# Mutating a Minibinder Against a Sorangium DUF6968 Protein

The target was a DUF6968 domain-containing protein from Sorangium, possibly a single domain of the full protein. Its binding site spanned helices, strands and neighboring loops, and mixed nonpolar side chains with polar and charged ones. The binder was a helical miniprotein of 92 residues.

Target sequence: MPDVIAERTISLTLPSGTKESIRVRLWAPEYRPSALCWEADVEVAGAGEAHKTHGVGIDAFQALYGALHLIPAMLSSYEGNGQLSWFDEEWTGFPEINLTNA

Starting binder sequence: SKELRKEFKKTFKKMMKDLDNFDKYLDELEKIFEEFVDVEGPEPEVAEYMKERAKEAVDLAKKNAKTKKQKKKFGKTVYFLIMIAMDVVEAQ

Computed backbone of the complex, before any changes:
Amino acid sequence: MPDVIAERTISLTLPSGTKESIRVRLWAPEYRPSALCWEADVEVAGAGEAHKTHGVGIDAFQALYGALHLIPAMLSSYEGNGQLSWFDEEWTGFPEINLTNA
Amino acid sequence: SKELRKEFKKTFKKMMKDLDNFDKYLDELEKIFEEFVDVEGPEPEVAEYMKERAKEAVDLAKKNAKTKKQKKKFGKTVYFLIMIAMDVVEAQ
Repeated sequence: MPDVIAERTISLTLPSGTKESIRVRLWAPEYRPSALCWEADVEVAGAGEAHKTHGVGIDAFQALYGALHLIPAMLSSYEGNGQLSWFDEEWTGFPEINLTNA
Repeated sequence: SKELRKEFKKTFKKMMKDLDNFDKYLDELEKIFEEFVDVEGPEPEVAEYMKERAKEAVDLAKKNAKTKKQKKKFGKTVYFLIMIAMDVVEAQ
């Protein structure tokens, strides 16, 4: 089984002022022989929900890169419930896709 | 297929300029990817897996992107993830 290689806790502040914790976990990438590609599992869990998926890639780096970029999209599902923050900032510190240099 | 990658990029640019039709453009992006997979002809298991990844990304975007800001974010995410999937398919 792969190991969790990174973890971060994001705060979700509800309209009531109550704060809940949203946990983001990333696992070590593994090769999937049946799909001839690498997978890197990522999970976003909290507030009574959990969503797990994975990034894919030709190599482990690409799979990790894909997984990291999935995190902002997975976290955005909580934005309807309240305000996400990290270190009291209104941003979560995960990478956003920049296409201006494409 | 170089032509399908160009069509994919063009459709993405149209989507980013017309977010009122976001869901429609996401369906078009998924369809272009499915055509790409069919043309590249990878092993059936790889083809099925990659099409499922693209469908999952599109479904996630449709479910969660409601505001203009969210549609911009999810649109870029879908574009990026499917471009990676195209690279995986071509490497087969």

All structures and binding changes here were computed by a predictive model, not measured. Each mutant was built on and compared with the best design so far, called the incumbent, and its mutations were carried forward only if it replaced that design.

## F80W and Q92Y

Together, F80W in helix 4 and Q92Y at the binder's C-terminus were predicted to diminish binding. Both introduced larger aromatic side chains. Neither the starting design nor this mutant could be placed reliably on the target, so no contacts explained the difference.

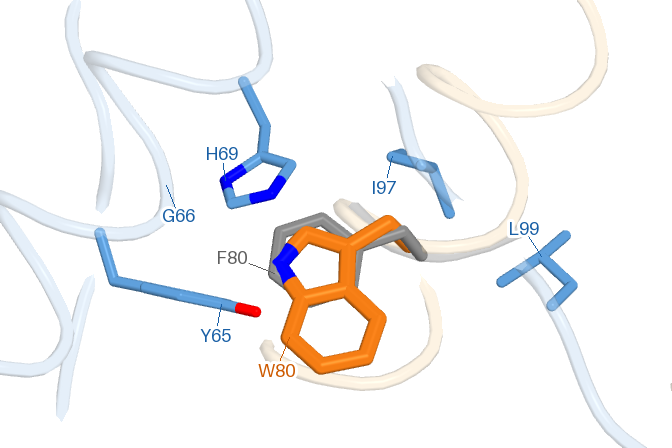
F80W, with the old side chain in gray, the new one in orange, and target residues including Tyr65, His69 and Ile97 in blue. In every panel, a dashed line is a polar contact in that particular model; the description keeps to bonds found in a majority of the models.

## E45S, Y49G, V88G and Q92R

Computed binding went down with E45S, Y49G, V88G and Q92R. The glycines removed side chains from helices 3 and 4, and glycine generally destabilizes helices. With the binding mode still uncertain, that was only a possible cause.

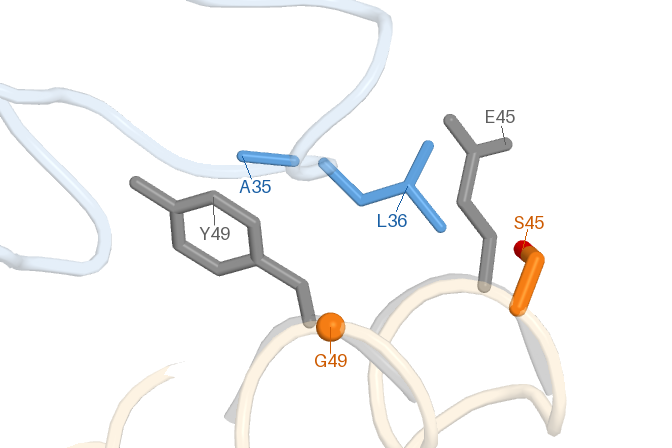
Y49G and E45S near target Ala35 and Leu36, with the old binder laid onto the new pose.

## V37I, V46F, T77A and V88I

The combination of V37I, V46F, T77A and V88I also lowered computed binding. It enlarged a valine in each of helices 2, 3 and 4 and trimmed a threonine in helix 4. Again there was no dependable complex to interpret, and the starting design remained the incumbent.

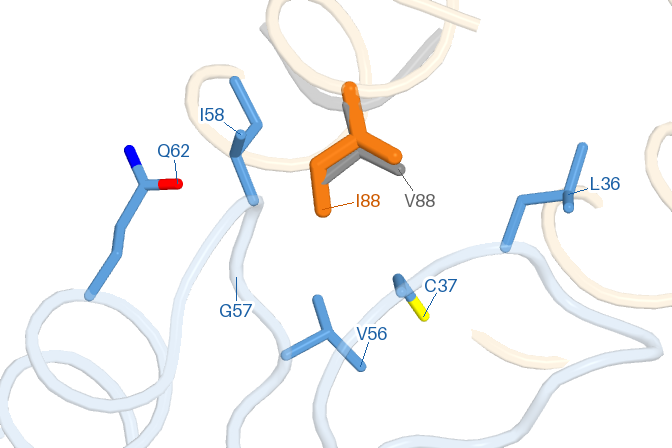
V88I beside target Cys37, Gly57 and Ile58.

## L60K and F80R

L60K in helix 3 and F80R in helix 4 were predicted to boost binding, and this mutant became the incumbent. The binder now took up a defined position. Its Arg80 hydrogen-bonded to target Tyr65 and lay against Tyr65, His69 and Ile97, as suits a long side chain with a polar tip. Binder Lys60 made no lasting contact. That suggested a role for the arginine, although neither mutation was tested alone.

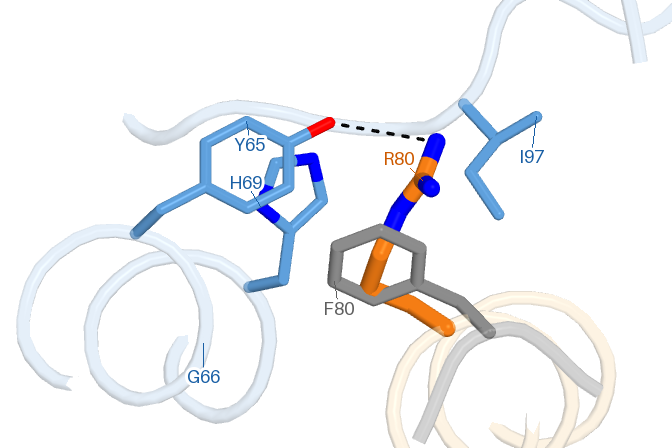
F80R among target Tyr65, Gly66, His69 and Ile97.

## E43L, Q70H, T77L and L81F

With E43L, Q70H, T77L and L81F, computed binding went down sharply. In the incumbent, binder Gln70 and Thr77 had hydrogen-bonded to the target backbone at Ser76 and His69, respectively, and Thr77 had also rested on target Leu70 and Ala73. Binder Glu43 and Leu81 had only grazed the target. The mutant lost its defined placement, perhaps because bulkier side chains crowded helix 4 away from the site.

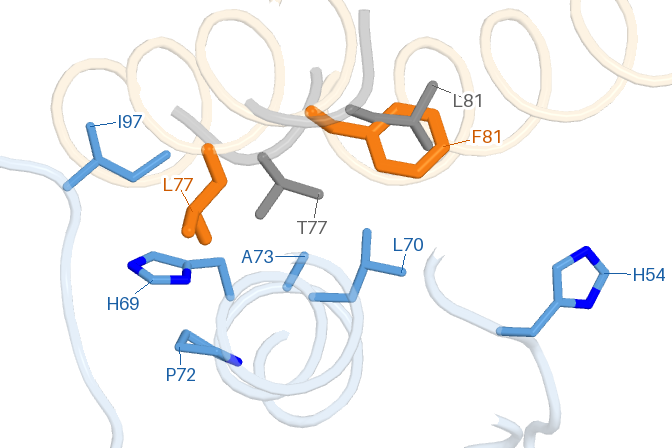
T77L and L81F facing target His69, Leu70 and Ala73.

## Y49E, K76E and T77V

Y49E, K76E and T77V were predicted to diminish binding greatly, leaving no reliable complex. Binder Tyr49 had lain against target Arg32 and Ala35 and hydrogen-bonded to Glu39 and His54, while binder Lys76 had formed a salt bridge with target Glu96. Both new glutamates could therefore have met a like charge. Valine also lacked the hydroxyl that binder Thr77 had offered the target backbone.

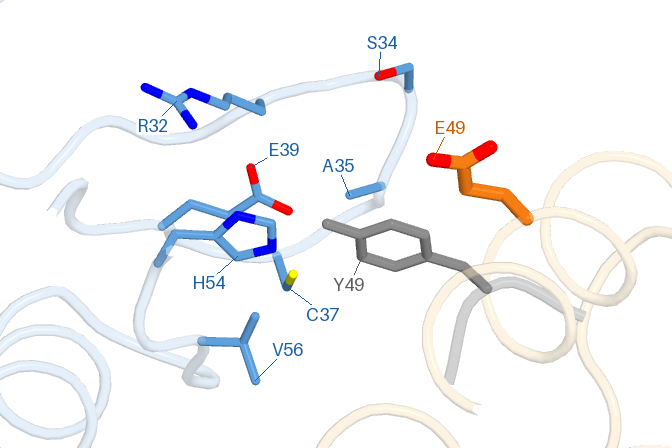
Y49E near target Arg32, Glu39 and His54.

## K76I and R80F

A large drop in computed binding followed K76I and R80F, both in helix 4. Isoleucine could not keep the salt bridge to target Glu96, nor could phenylalanine keep the hydrogen bond to target Tyr65. Like the earlier binders carrying Phe80, this one found no clear orientation, although the two mutations could not be judged separately.

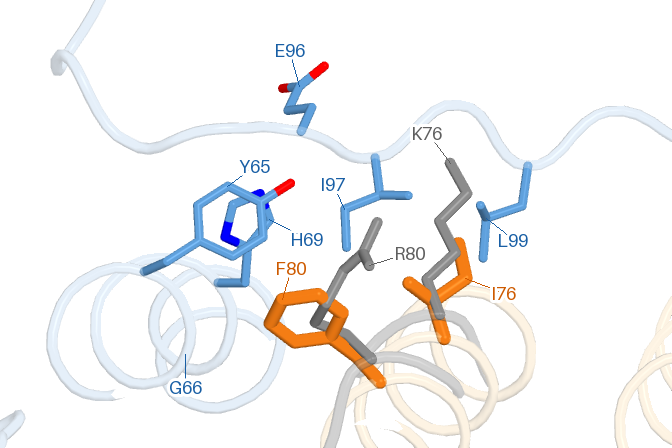
R80F and K76I with target Tyr65, His69, Glu96 and Ile97.

## N64V, Q70F and A91L

Computed binding fell steeply with N64V, Q70F and A91L, and the binder's position became uncertain. Its Asn64 had only brushed target Ser77, but its Gln70 had bonded to the backbone of target Ser76, which a phenylalanine side chain cannot do. Binder Ala91 had sat against target Ile58, where leucine may have been too large.

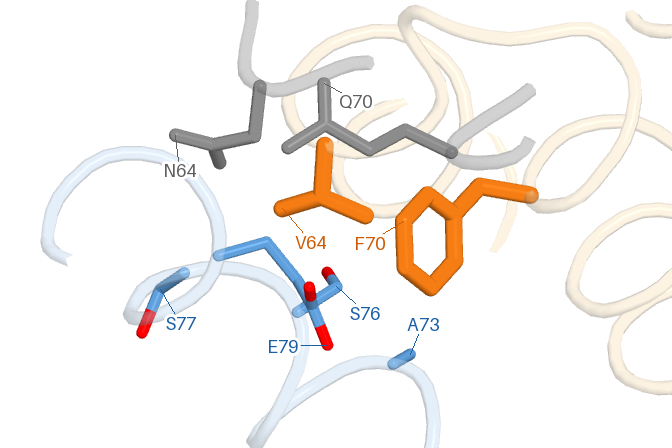
Q70F and N64V near target Ser76, Ser77 and Glu79.

## F12E, E43D and Q92S

The mutant carrying F12E, E43D and Q92S was predicted to bind far more weakly and could not be placed with confidence. Phe12, in binder helix 1, had packed against target Leu99 and Ala102, nonpolar partners that probably suited a carboxylate poorly. The other mutations shortened two binder loop residues near target Leu36.

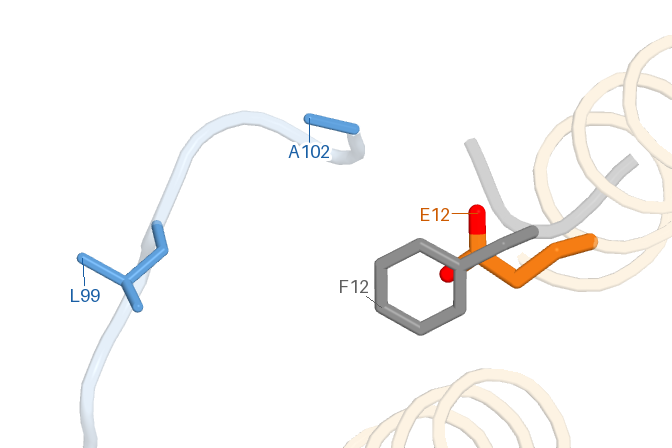
F12E beside target Leu99 and Ala102.

## G41D, N64L and R80L

G41D, N64L and R80L were predicted to diminish binding. Binder Leu80 kept the packing against target Tyr65, His69 and Ile97 but lacked arginine's hydrogen bond, and neither binder Asp41 nor Leu64 held a contact. Elsewhere, binder Arg53 gained packing against target His54, but the salt bridge to target Glu96, the bond to its His69 backbone and binder Tyr79's contact with target Ile97 disappeared. Those losses may have outweighed the gain.

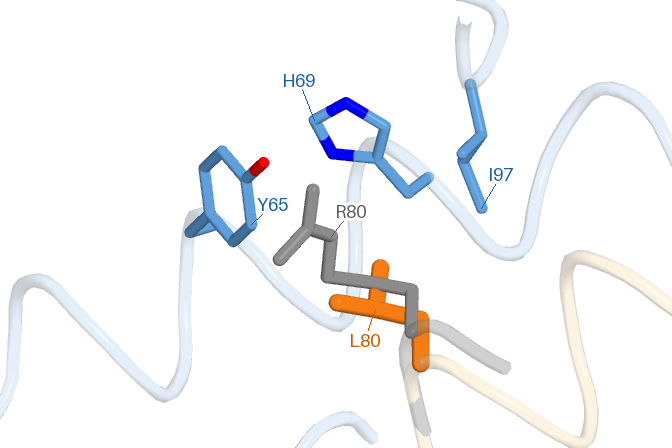
R80L against target Tyr65, His69 and Ile97.

## V88M and Q92Y

Computed binding went far down with V88M and Q92Y, and no trustworthy complex remained. Near the end of helix 4, binder Val88 had fitted against target Cys37, Gly57 and Ile58, while binder Gln92 had met target Leu36. Packing against a glycine implies a close approach to the backbone, which may have left little room for methionine.

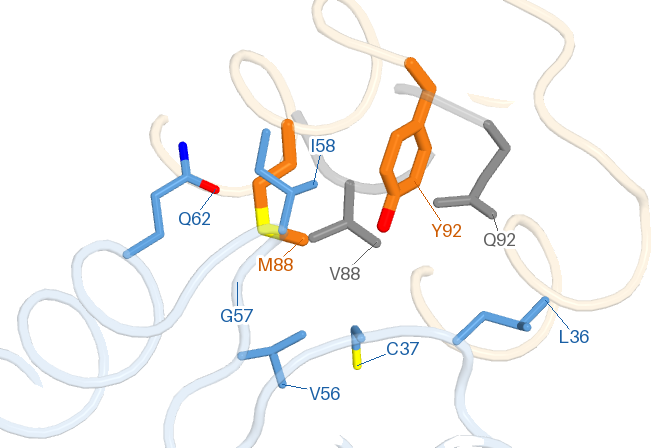
V88M and Q92Y near target Leu36, Cys37, Gly57 and Ile58.

## Y79M and V88L

The helix 4 pair Y79M and V88L was predicted to diminish binding severely, again leaving the placement unresolved. Methionine replaced a binder ring that had leaned on target Ile97. Leucine kept position 88 nonpolar but changed its length and branching, so shape may have mattered beside target Gly57.

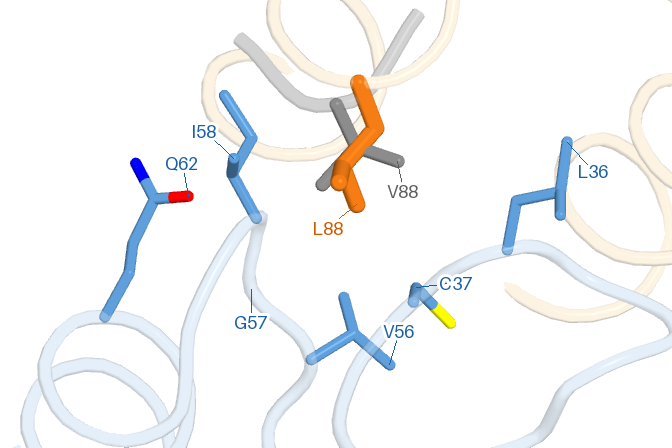
V88L facing target Cys37, Gly57 and Ile58.

## R53H, K60L, N64L and R80L

With R53H, K60L, N64L and R80L, computed binding went up greatly, and all four mutations passed into the new incumbent. Binder helix 3 now engaged the target's strands more broadly. The restored Leu60 packed against target His51, Thr53 and Met74, where lysine had held no contact. Binder Leu64 met target His51 and Ser77, and binder His53 hydrogen-bonded to target His54 while lying against it and Val56. In helix 4, Leu80 rested on target Tyr65 and His69.

N64L and R80L had already appeared with G41D in a losing mutant, and both mutants gave up the salt bridge to target Glu96 and the bond to its His69 backbone. The different result therefore pointed to R53H, K60L or both, though the absence of G41D could also have mattered. Better packing along helix 3 plausibly repaid the lost polar contacts.

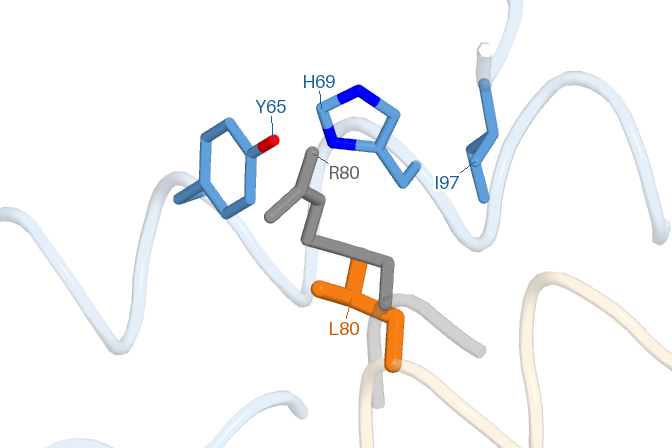
R80L beside target Tyr65, His69 and Ile97.

## Y49S and K76R

Y49S and K76R brought computed binding down. Binder Tyr49 had covered target Ala35, Cys37 and Val56 and bonded to Glu39 and His54. Serine kept only the Ala35 contact and added a bond to the backbone of target Ser34, while binder His53 switched from target His54 to Glu39. Binder Arg76 retained lysine's packing against target Ile97 and Leu99, so the missing ring seemed the likelier cause.

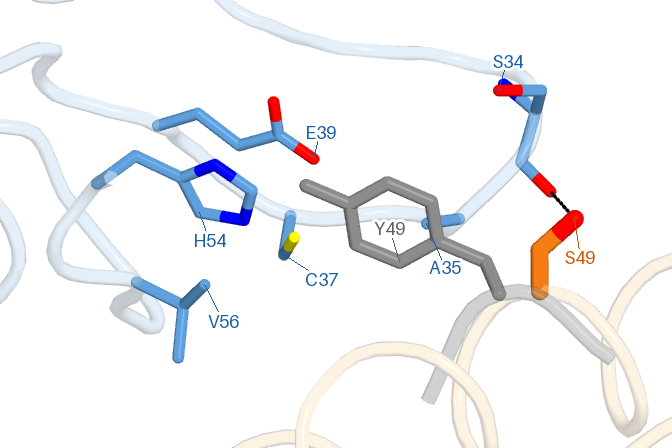
Y49S with target Ser34, Ala35, Glu39 and His54.

## V46F, L60Y and T77W

V46F, L60Y and T77W were predicted to diminish binding sharply, and the binder no longer settled into a clear position. Each put an aromatic ring where a smaller side chain already fitted: Val46 against target Ala35 and Leu36, Leu60 against target His51, Thr53 and Met74, and Thr77 against target Leu70 and Ala73. Overcrowding was a reasonable inference.

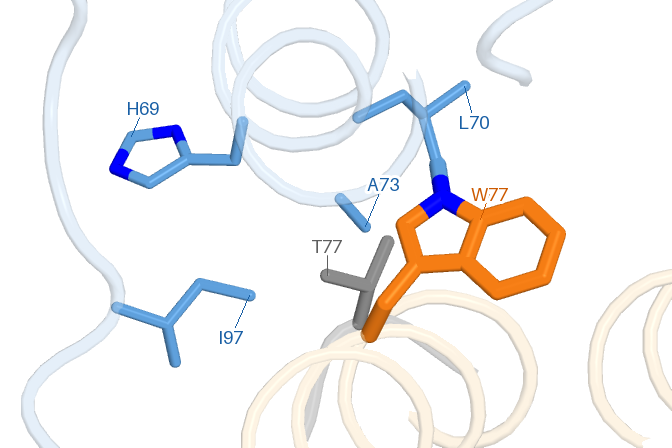
T77W near target His69, Leu70, Ala73 and Ile97.

## F12L, K13R and A57L

Computed binding went up with F12L, K13R and A57L, making this mutant the incumbent. In helix 1, Leu12 touched target Leu99 more lightly than phenylalanine had, and Arg13 lost lysine's faint contact with target Ala102. In helix 3, Leu57 just reached target Thr53 and Leu70. These contacts did not explain the gain. A small shift in fit was possible, since binder Tyr49 gained packing against target Glu39 and binder Ile84 against target Tyr65.

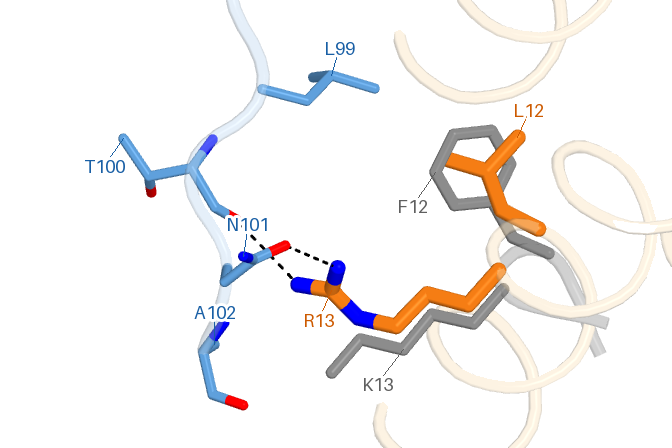
F12L and K13R beside target Leu99, Thr100, Asn101 and Ala102.

## Q70Y, K76R, Y79F and L81I

The helix 4 mutations Q70Y, K76R, Y79F and L81I sent computed binding far down. Binder Tyr70 traded glutamine's backbone bond at target Ser76 for bonds at Glu79 and Gly80, and binder Ile81 still met target Gly66 and Leu70. However, binder positions 76, 79 and 84 lost their packing against target Ile97, Leu99 and Tyr65, respectively. That loosening may have contributed, but it did not clearly account for so large a drop.

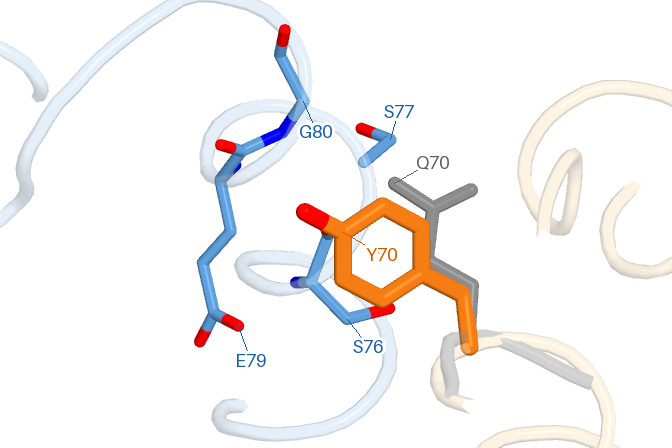
Q70Y near target Ser76, Ser77, Glu79 and Gly80.

## T77A and M83N

T77A and M83N left computed binding essentially unchanged, so the incumbent stayed. Binder Ala77 only skimmed target Leu70, Ala73 and their neighbors, and binder position 83 held no contact before or after. New packing elsewhere, including binder Leu57 against target Leu70 and binder Phe74 against target Met74, may have made up for the smaller side chain.

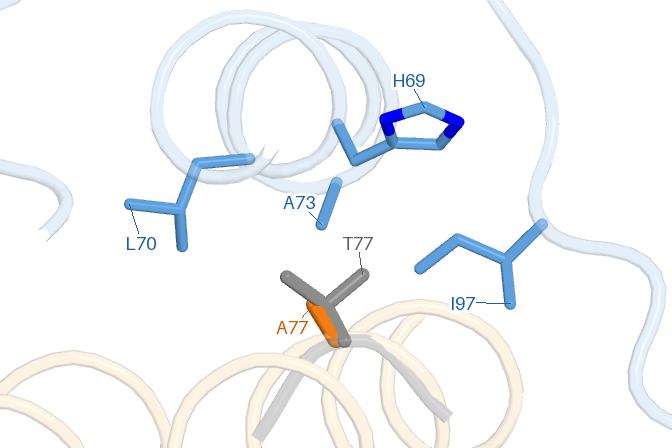
T77A facing target His69, Leu70, Ala73 and Ile97.

## Y49Q, F74Y and K76Y

Y49Q, F74Y and K76Y were predicted to diminish binding greatly, with no dependable placement. Glutamine can form hydrogen bonds, but it probably could not replace the broad packing of binder Tyr49. The other mutations added a hydroxyl to the ring beside target Ala73 and put a bulky ring in place of the flexible lysine beside target Ile97 and Leu99.

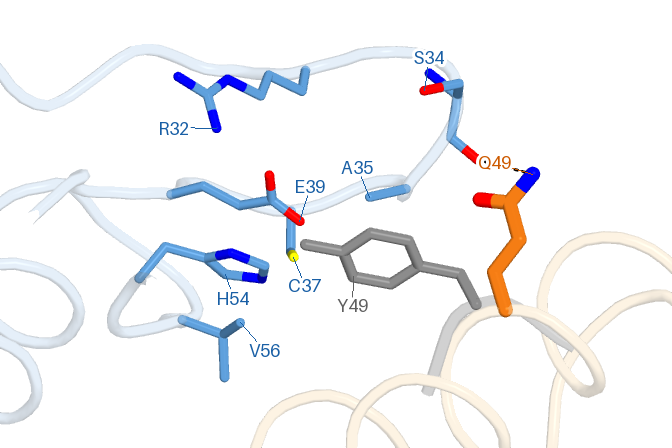
Y49Q among target Arg32, Cys37, Glu39, His54 and Val56.

## The resulting design

The best design overall was the incumbent established by F12L, K13R and A57L. It differed from the start by F12L, K13R, R53H, A57L, N64L and F80L, had a confidently modelled interface, and was predicted to bind far better.

Final binder sequence: SKELRKEFKKTLRKMMKDLDNFDKYLDELEKIFEEFVDVEGPEPEVAEYMKEHAKELVDLAKKLAKTKKQKKKFGKTVYLLIMIAMDVVEAQ

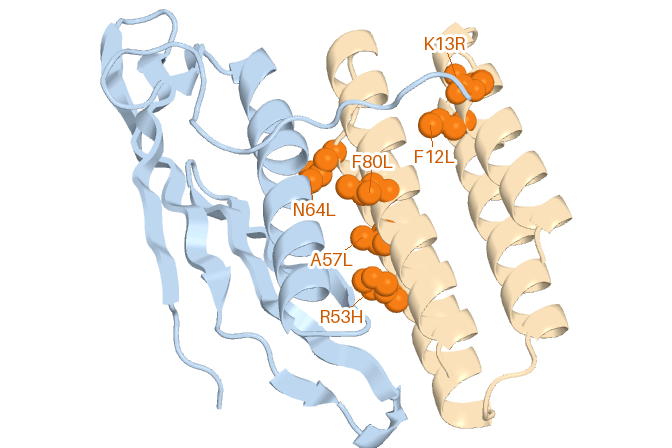
The whole final complex, with the target in pale blue, the binder in pale orange and the side chains that differ from the start as orange spheres.

## What the target wanted from a binder

The predictions favored an interface carried by binder helices 3 and 4. On helix 3, they favored tyrosine at position 49, combining broad packing with hydrogen bonds to target Glu39 and His54. Every mutant that replaced it fared worse. Histidine at 53 and leucines at 60 and 64 worked as a group along the target strand from His51 to Val56, while Val46 and Met50 covered target Ala35 to Cys37.

On helix 4, the favored core was aliphatic: Leu80, Leu81 and Ile84 against the target helix around Tyr65 to Leu70, and compact Val88 and Ala91 beside target Ile58. Position 77 suited a small residue, threonine or apparently alanine. At the edges, binder Gln70 bonded to the backbone of target Ser76, binder Lys69 and Lys73 paired with target Glu79, and binder Lys76 and Tyr79 lay against target Leu99.

The predictions disfavored mutants that added bulk at binder positions 46, 77, 88 or 91, put aromatic rings at 60, 70 or 80, or placed glutamate at 12, 49 or 76. Because every mutant combined several mutations, these preferences were better supported as patterns than as rules for single residues.